The target is a phage tail terminator protein from Sulfitobacter.

Target sequence: MIDDVIARLKERVTDLRRVEGAAGFTAIMERRAWPENTPAAYVIPVSLAGGAATGGANSYLQATVETIGVVLILRPNDRLGTRGIEPVEGLKADVIAALAGWAPGDQTGDFTLKGGRMTNVQAGAFAYQIDFAISDQLRILS

Starting binder sequence: SMSLEEKVKAILDEEIADEMIENLKDLSEGEIEEVIEVLFGIVVSELKRQGVDVSSEETKEEIRRIIREVVEKLRSQ

Here is the predicted structure of the unmutated complex.
């Protein structure tokens, strides 16, 4: 799922110089050194929520909602082609267009936008995180 | 009906993460100006989606003033 999101962003949001997963994000946080090649995206797990559960004598079924985050690292002077005033808004719109309503495979629901927020500013670069939720079902047979 | 100021503040409440609030306190004045401009773009985009006319420079200046007021209040807390 994370790898499918990374591939989708690489295909659909071509202004991104780099798209990586949680290990890449952890590495830049531990080094406190944001990438030189911006804009960049990091796809990270955020949460798993359990919902309604049912079960019979030999089964357990539970609705789940998984939330992932797309962390955008960008600088005010990043080139986003000719799209205008604010690089955050351009990339935000592109990521939303790539993921909202999209299913990463034939086994899940579609991603839904939960929201976005600015999470950090450091050394002239901005971190903007956009969260997406996807529904699934946990099945345990006994 | 909500005033422009109330609409801008509601948008900012959703767009600024709690962890960002602590970060604001450590920013230089130049970095704060960059934050204000980023937030301005976000707010203008959302106001347009709500059908608010933001085309005049007077309205844009008022939006920036409100954003600055909120950011400075958060930095002082």
């Amino acid at each position: 799922m994370i790898d499918d999101v990374i591939a989708r962003l690489k295909e659909r949001v071509t202004d991104l110089r780099r798209v990586e997963g949680a290990a890449g994000f952890t590495a830049i946080m531990e080094r406190r050194a944001w990438p030189e090649n911006t804009p960049a995206a990091y796809v990270i797990p955020v949460s798993l929520a359990g919902g309604a559960a049912t079960g019979g004598a030999n089964s357990y079924l539970q609705a789940t909602v998984e939330t992932i985050g797309v962390v955008l690292i960008l600088r005010p002077n990043d080139r986003l082609g000719t799209r205008g005033i604010e690089p955050v808004e351009g990339l935000k719109a592109d990521v939303i267009a790539a993921l909202a309503g999209w299913a990463p495979g034939d086994q899940t629901g579609d991603f839904t936008l939960k929201g976005g927020r600015m999470t950090n500013v450091q050394a002239g670069a901005f971190a903007y995180q956009i969260d997406f939720a996807i529904s699934d079902q946990l099945r345990i047979l006994s | 009906s909500m005033s422009l100021e109330e609409k801008v503040k509601a948008i900012l409440d959703e767009e600024i993460a709690d962890e960002m609030i602590e970060n604001l306190k450590d920013l230089s004045e130049g970095e704060i100006e960059e934050v204000i401009e980023v937030l301005f773009g976000i707010v203008v985009s959302e106001l347009k989606r709500q059908g608010v006319d933001v085309s005049s420079e007077e309205t844009k200046e008022e939006i920036r003033r409100i954003i600055r007021e909120v950011v400075e209040k958060l930095r002082s807390q």

Every structure and outcome described here is a computed prediction, and none comes from a laboratory measurement.

What happens when E15Q removes a negative charge from the binder's first helix? The mutation is predicted to boost binding. The starting design has no reliable placement on the target, but now Q15 makes a backbone-to-backbone hydrogen bond with the target's strand residue M118 and also hydrogen-bonds to the target's Y128. An amide can both donate and accept hydrogen bonds, and it costs less to bury than a carboxylate, which may explain the gain. This variant becomes the parent sequence, on which further mutations build.

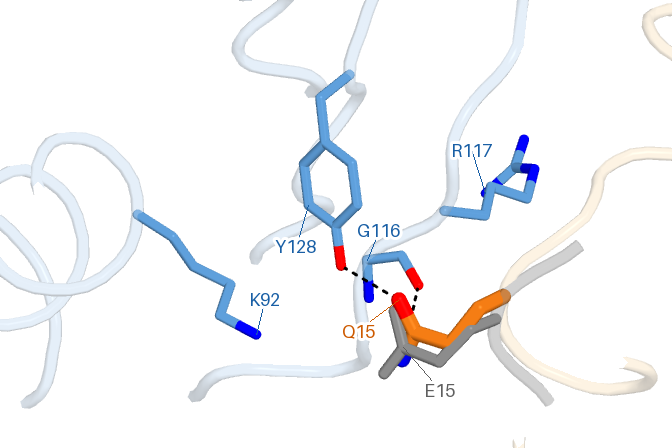
E15Q is shown near the target's K92, G116, R117 and Y128, with the old side chain in gray, the new one in orange and target residues in blue. Throughout, dashed lines are the polar contacts of just the one model drawn; some don't hold up in repeat predictions, and the text doesn't count them.

How does the binder respond to N23Q in its second helix together with G41H in its third? The calculation favors the pair. N23 only grazes the target, whereas the longer Q23 hydrogen-bonds to the backbone of the target's T119 and V121 and rests against N120. H41 leans on the target's E86, which glycine hardly reaches, although the binder's V38 and I42 lose contact with the target's V88. Either mutation could be responsible, and both are carried forward.

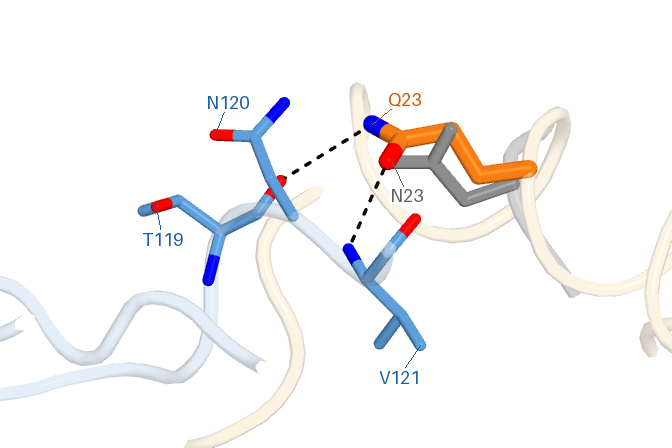
N23Q is shown beside the target's T119, N120 and V121.

Suppose Q23N restores the asparagine while L27Q alters the loop after the second helix: what then? Predicted binding is greatly diminished, and the binder no longer settles into a dependable position. The variant gives up both the glutamine that reaches the target's backbone and the leucine lying against the target's V121. An earlier design binds in the model with N23, so suspicion falls more on the polar Q27, though it is not tested alone.

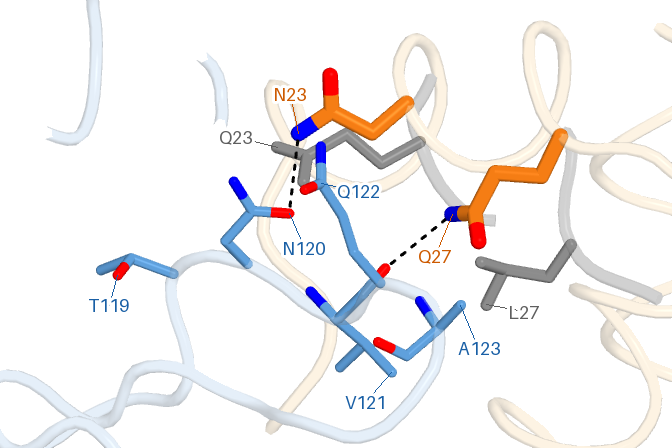
Q23N and L27Q are shown along the target's T119 to A123.

What does I16P do in the loop after the binder's first helix? It is predicted to be severely damaging. I16 only brushes the target's M118, yet with proline the calculation finds no convincing arrangement of the complex. Proline restricts the backbone and has no amide hydrogen, so it may distort the stretch that brings the binder's Q15 to the target's strand.

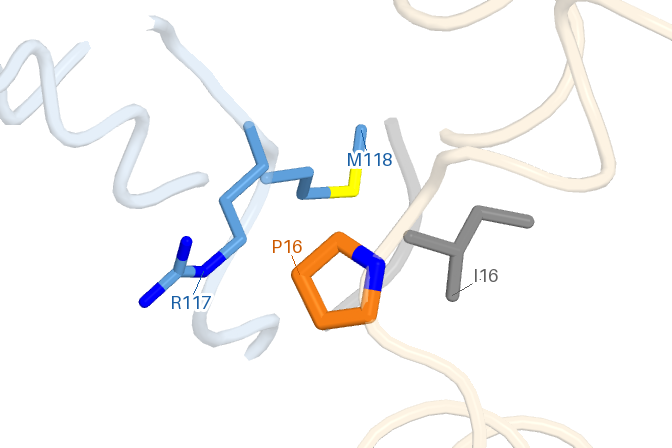
I16P is shown next to the target's R117 and M118.

How do two charge changes in the third helix, L39E and E46R, fare? The calculation strongly disfavors them, leaving the binder's placement uncertain. In the parent sequence, L39 lightly touches the target's M118, and E46 has no lasting partner on the target. Putting a carboxylate beside a nonpolar methionine is a plausible cause, but a contribution from R46 cannot be excluded.

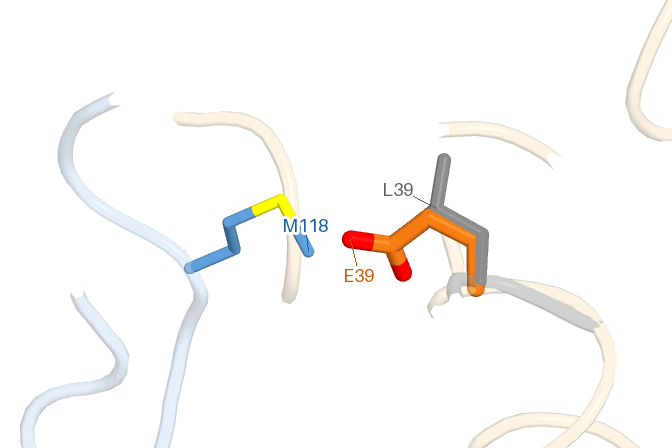
L39E is shown near the target's M118, with the variant superimposed on the earlier design's pose.

What follows when M20A shortens a side chain in the second helix? The mutation is predicted to stabilize the complex. M20 lies against the target's M118, T119 and V121, while A20 nestles against M118, T119 and N120 and adds a backbone-to-backbone hydrogen bond with T119. The binder's Q23, L27 and E31 gain contact with the target's V121, Q122 and A123, respectively.

Some interactions go: the binder's A17 leaves the target's R117, Q23 loses its hydrogen bond to the target's T119, and S45 loses its bond to the target's E89. On balance, the smaller residue seems to let the helix sit more snugly along the strand, and A20 joins the parent sequence.

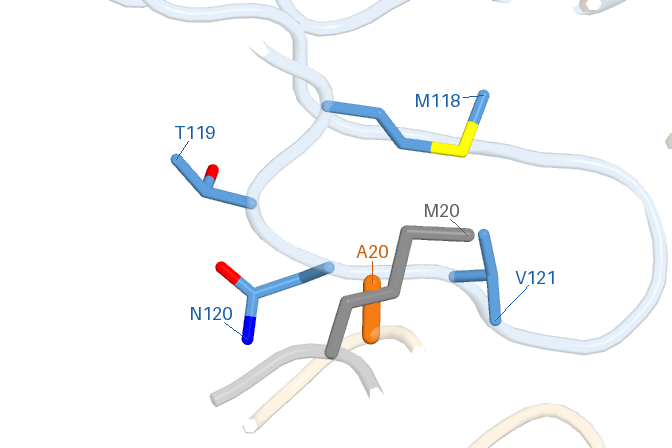
M20A is shown against the target's M118, T119, N120 and V121.

With alanine in place, what is the effect of L27F in the binder's loop? A steep fall in binding is predicted. L27 fits against the target's V121 and Q122, but the phenylalanine variant cannot be placed with confidence. Taken with the glutamine result, this suggests that the site needs leucine's size and shape as well as its nonpolar character.

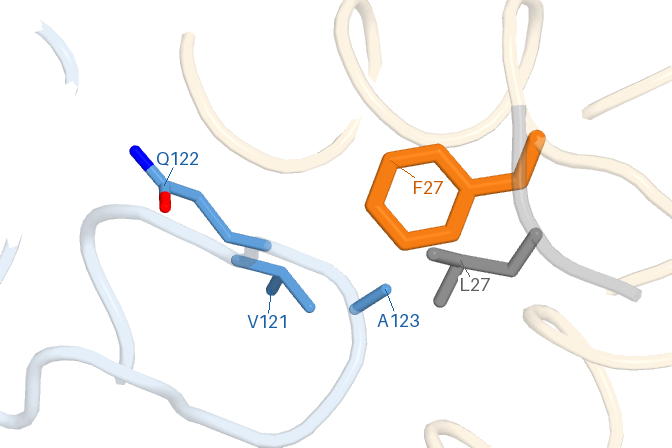
L27F is shown beside the target's V121, Q122 and A123.

Where do I16M in the loop and A20I in the second helix take the design? Together they are predicted to diminish binding. M16 skims the target's M118 just as isoleucine does. I20 extends its contacts to the target's V121, as does the binder's V35, but the backbone bond from position 20 to the target's T119 disappears. The binder's L27 and E31 also part from the target's Q122 and A123. This resembles a reversal of the M20A gains and points to bulk at position 20, although M16 may contribute.

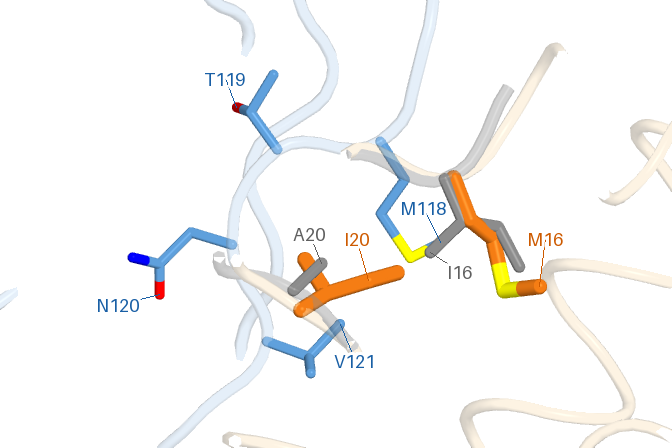
A20I and I16M are shown along the target's M118 to V121.

What comes of pairing E34Y with L39M, both in the third helix? The variant is predicted to destabilize the complex greatly. Y34 keeps glutamate's contact with the target's P76 and adds F126, while M39 stays against the target's M118. The binder's E31 trades its contact with the target's A123 for a hydrogen bond to the G124 backbone. However, the binder's A20 loses its backbone bond to the target's T119, and L27 leaves the target's Q122. The new contacts apparently fail to offset a poorer fit along the strand, and neither mutation can be singled out.

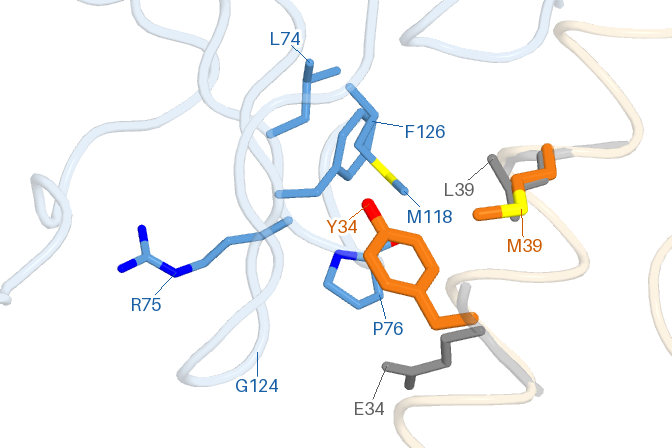
E34Y and L39M are shown with the target's P76, M118, G124 and F126 among the surrounding residues.

What if E19R in the second helix and E31K in the third each reverse a charge? The calculation disfavors this combination. Position 19 remains at the fringe of the target's T119 and N120. K31 gives up glutamate's contact with the target's A123 and merely grazes G124. The binder's Q15 gains contact with the target's G116, but L27 slips off the target's Q122. The contacts change more around position 31, which makes it the likelier cause.

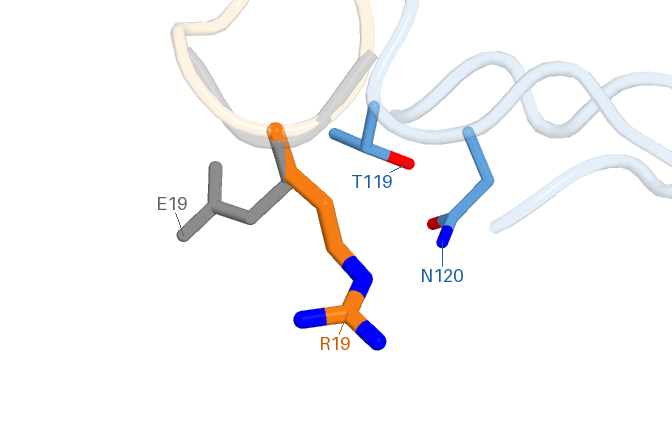
E19R is shown near the target's T119 and N120.

How does A17M, in the loop between the first two helices, affect the complex? It is predicted to be highly damaging. Like A17, M17 makes a backbone-to-backbone hydrogen bond with the target's M118 and touches T119, and it also reaches R117. These contacts do not explain the result. One possibility is that a larger side chain strains a loop held close to the target's strand.

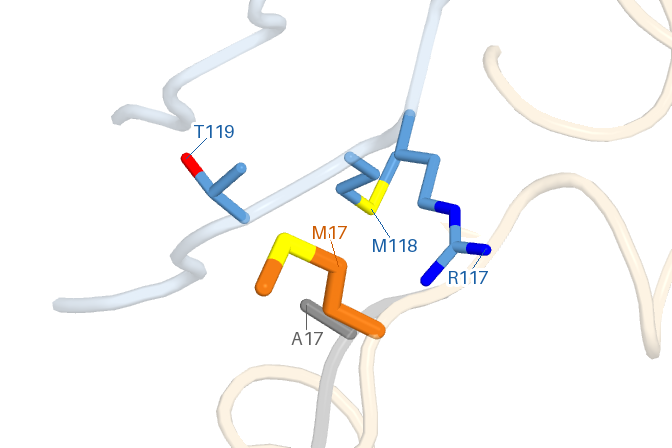
A17M is shown beside the target's R117, M118 and T119.

What do H41R and S45D bring to the third helix? The pair is predicted to diminish binding. Where H41 simply rests on the target's E86, R41 forms salt bridges with E86 and E89. D45 forms another with the target's K92, which serine scarcely contacts. Meanwhile, the binder's A20 loses its backbone bond to the target's T119. Exposed salt bridges often yield little because their charges already interact well with water, and here they may come at the expense of the fit along the strand.

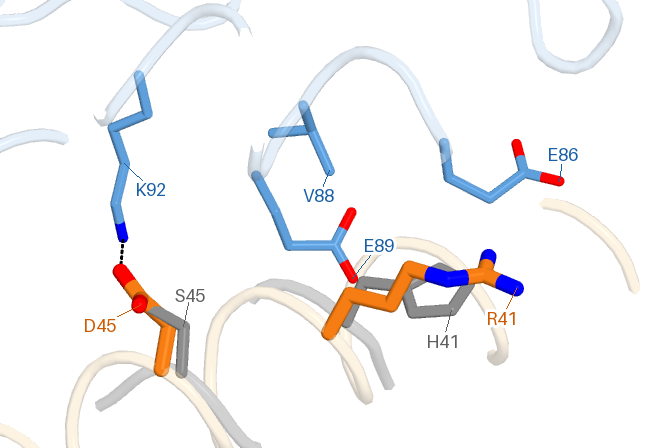
H41R and S45D are shown facing the target's E86, V88, E89 and K92.

Back in the loop, what is the verdict on A17I? The calculation disfavors it heavily. Alanine's backbone bond to the target's M118 and its contact with T119 give way to a complex with no well-defined arrangement. Since flexible methionine and branched isoleucine both fare badly, the simplest inference is that position 17 needs a small residue.

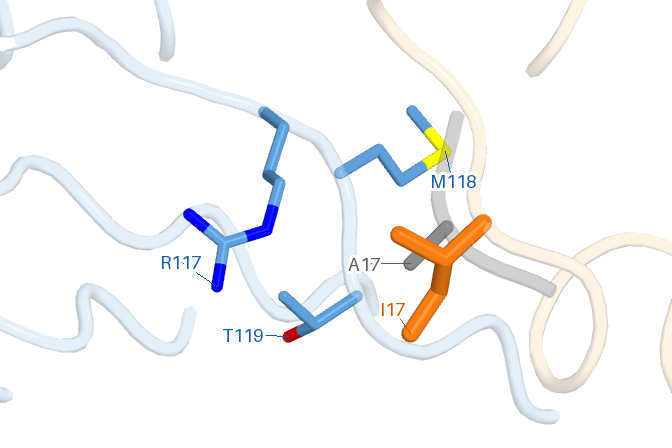
A17I is shown next to the target's R117, M118 and T119.

What happens when L39F places an aromatic ring in the third helix? The complex is predicted to be much less stable. F39 contacts the target's M118 just as L39 does, so the contacts offer no explanation. Every variant so far that replaces this leucine fares very poorly, suggesting that its exact shape matters, perhaps for the binder's own packing too.

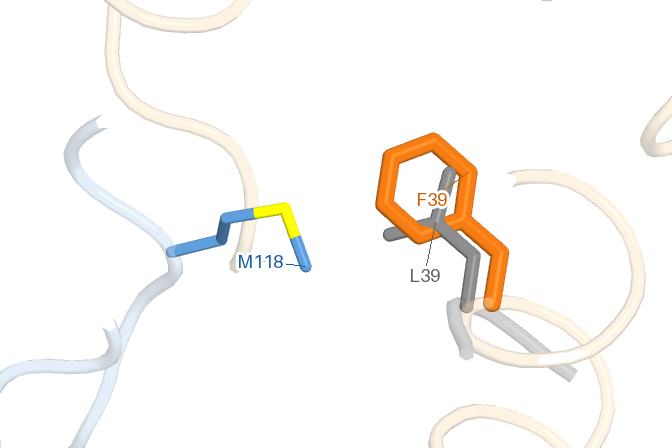
L39F is shown against the target's M118.

How does E31R fare as a lone mutation in the third helix? It is predicted to be damaging. R31 retains glutamate's contact with the target's A123 and adds G124, but the binder's A20 loses its backbone bond to the target's T119. Along with the lysine variant, this suggests that a long, positive side chain here unsettles the binder's alignment on the strand.

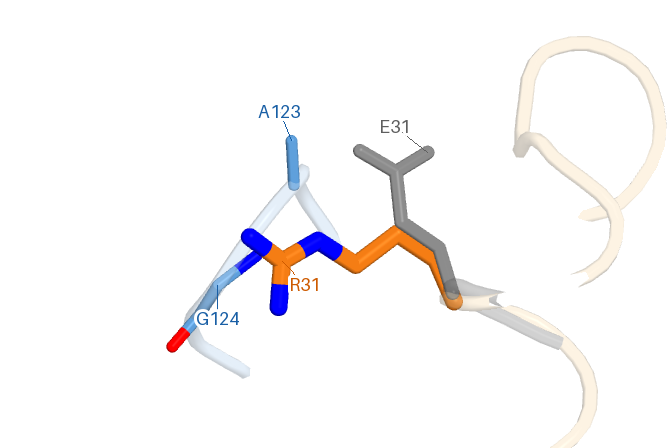
E31R is shown beside the target's A123 and G124.

What results from combining I16L in the loop with E46Q in the third helix? The variant is predicted to be advantageous. L16 packs against the target's M118, which I16 only brushes, and Q46 comes into faint contact with the target's K92, where glutamate has no steady partner. The binder's Q15 gains a hydrogen bond to the backbone of the target's G116, and S45 now touches and hydrogen-bonds to the target's E89. Leucine branches farther from the backbone than isoleucine and may fit this loop better, though the credit cannot be divided. Both mutations enter the parent sequence.

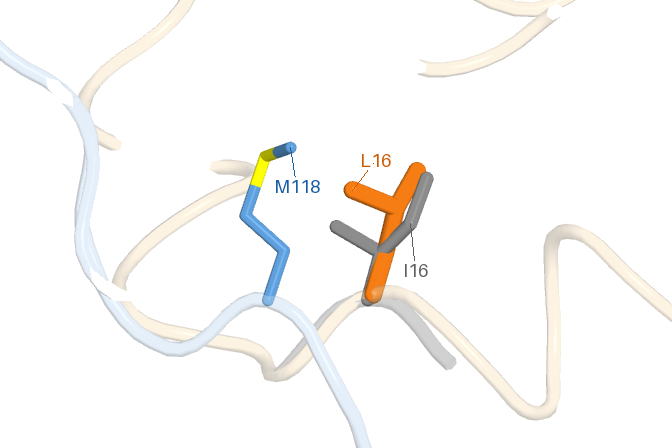
I16L is shown next to the target's M118.

What does E19Q do by neutralizing a charge in the second helix? It is predicted to be tolerated, with binding essentially unchanged. Glutamine, like glutamate, only skirts the target's T119 and N120, so this position probably contributes little. The parent sequence keeps E19.

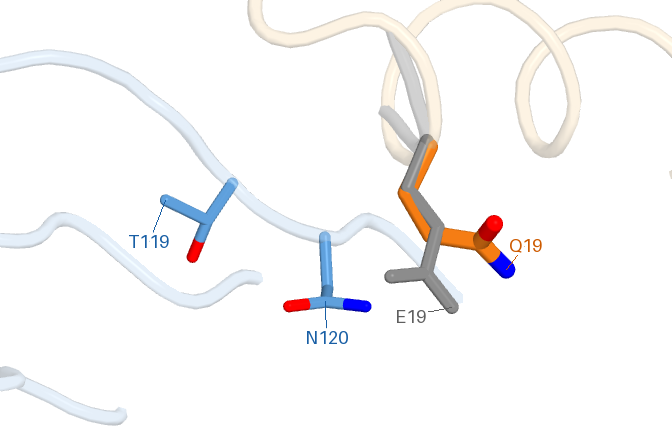
E19Q is shown near the target's T119 and N120.

How do the neighboring mutations V38Q and L39E play out in the third helix? They are predicted to diminish binding drastically, and no trustworthy binding position remains. In the parent sequence, V38 sits against the target's F126 and L39 against the target's M118. Polar replacements probably suit this nonpolar patch poorly. Both variants carrying L39E lose their placement, although each includes another mutation.

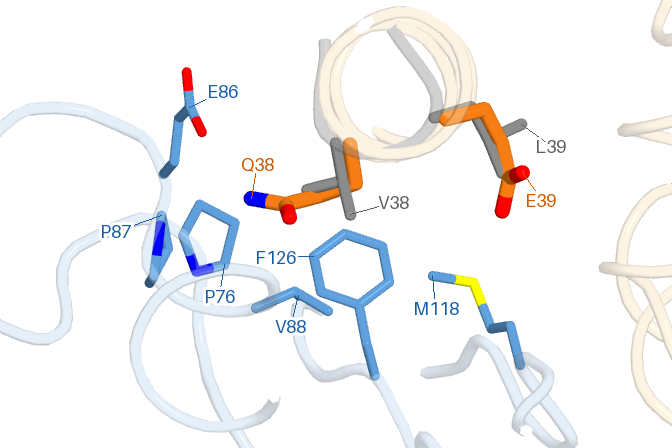
V38Q and L39E are shown with the target's V88, M118 and F126 among the nearby residues.

What is the effect of E34L, which puts a nonpolar side chain on the same helix? The calculation strongly disfavors it. L34 touches the target's P76 as glutamate does, but the binder's L27 loses the target's Q122 and I42 loses the target's V88. Those distant losses suggest that the binder shifts, though the local contact does not reveal why. Neither leucine here nor tyrosine in the earlier pair improves on glutamate.

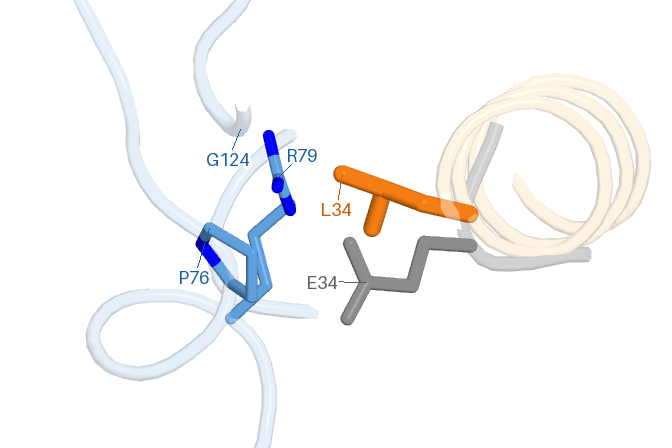
E34L is shown near the target's P76, R79 and G124.

The best design overall carries E15Q, I16L, M20A, N23Q, G41H and E46Q. It is predicted to bind far better than the starting design, and its interface is modelled with confidence.

Final binder sequence: SMSLEEKVKAILDEQLADEAIEQLKDLSEGEIEEVIEVLFHIVVSQLKRQGVDVSSEETKEEIRRIIREVVEKLRSQ

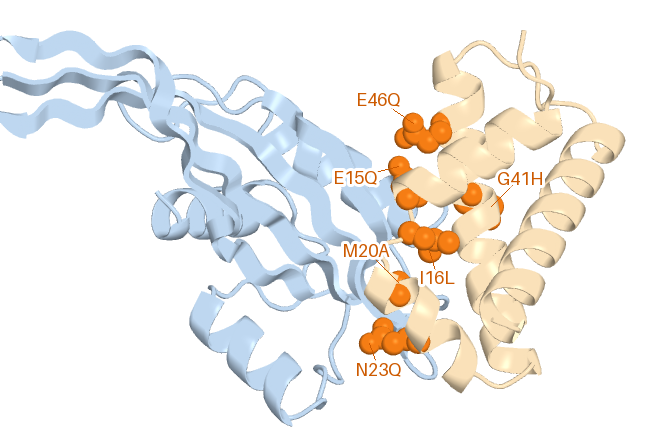
The whole final complex is shown with the target in pale blue, the binder in pale orange and the side chains that differ from the start as orange spheres.

The predictions favor a binder that lies closely along the target's strand from G116 to Q122. The binder's Q15, A17 and A20 make backbone-to-backbone hydrogen bonds with the target's M118 and T119, and positions 17 and 20 do best with small side chains. Neutral amides suit the flanks: the binder's Q15 also bonds to the target's Y128 and G116 backbone, and Q23 to the target's V121 backbone.

Around these bonds, the calculation prefers medium-sized aliphatic residues. The binder's L16 and L39 meet the target's M118, and L27 meets V121 and Q122. The binder's V38 covers the target's F126, while I42 covers V88 and Y128. At the edges, the preferred design keeps E31 and E34 against the target's A123 and P76, and H41 and S45 against the target's E86 and E89.

The predictions argue against proline at binder position 16, bulk at 17 or 20, and replacing either L27 or L39. They also discourage positive charge at 31, a nonpolar residue at 34, and polar residues at 38 and 39 together. Extra salt bridges or contacts are not favored when they come with a looser fit along the target's strand.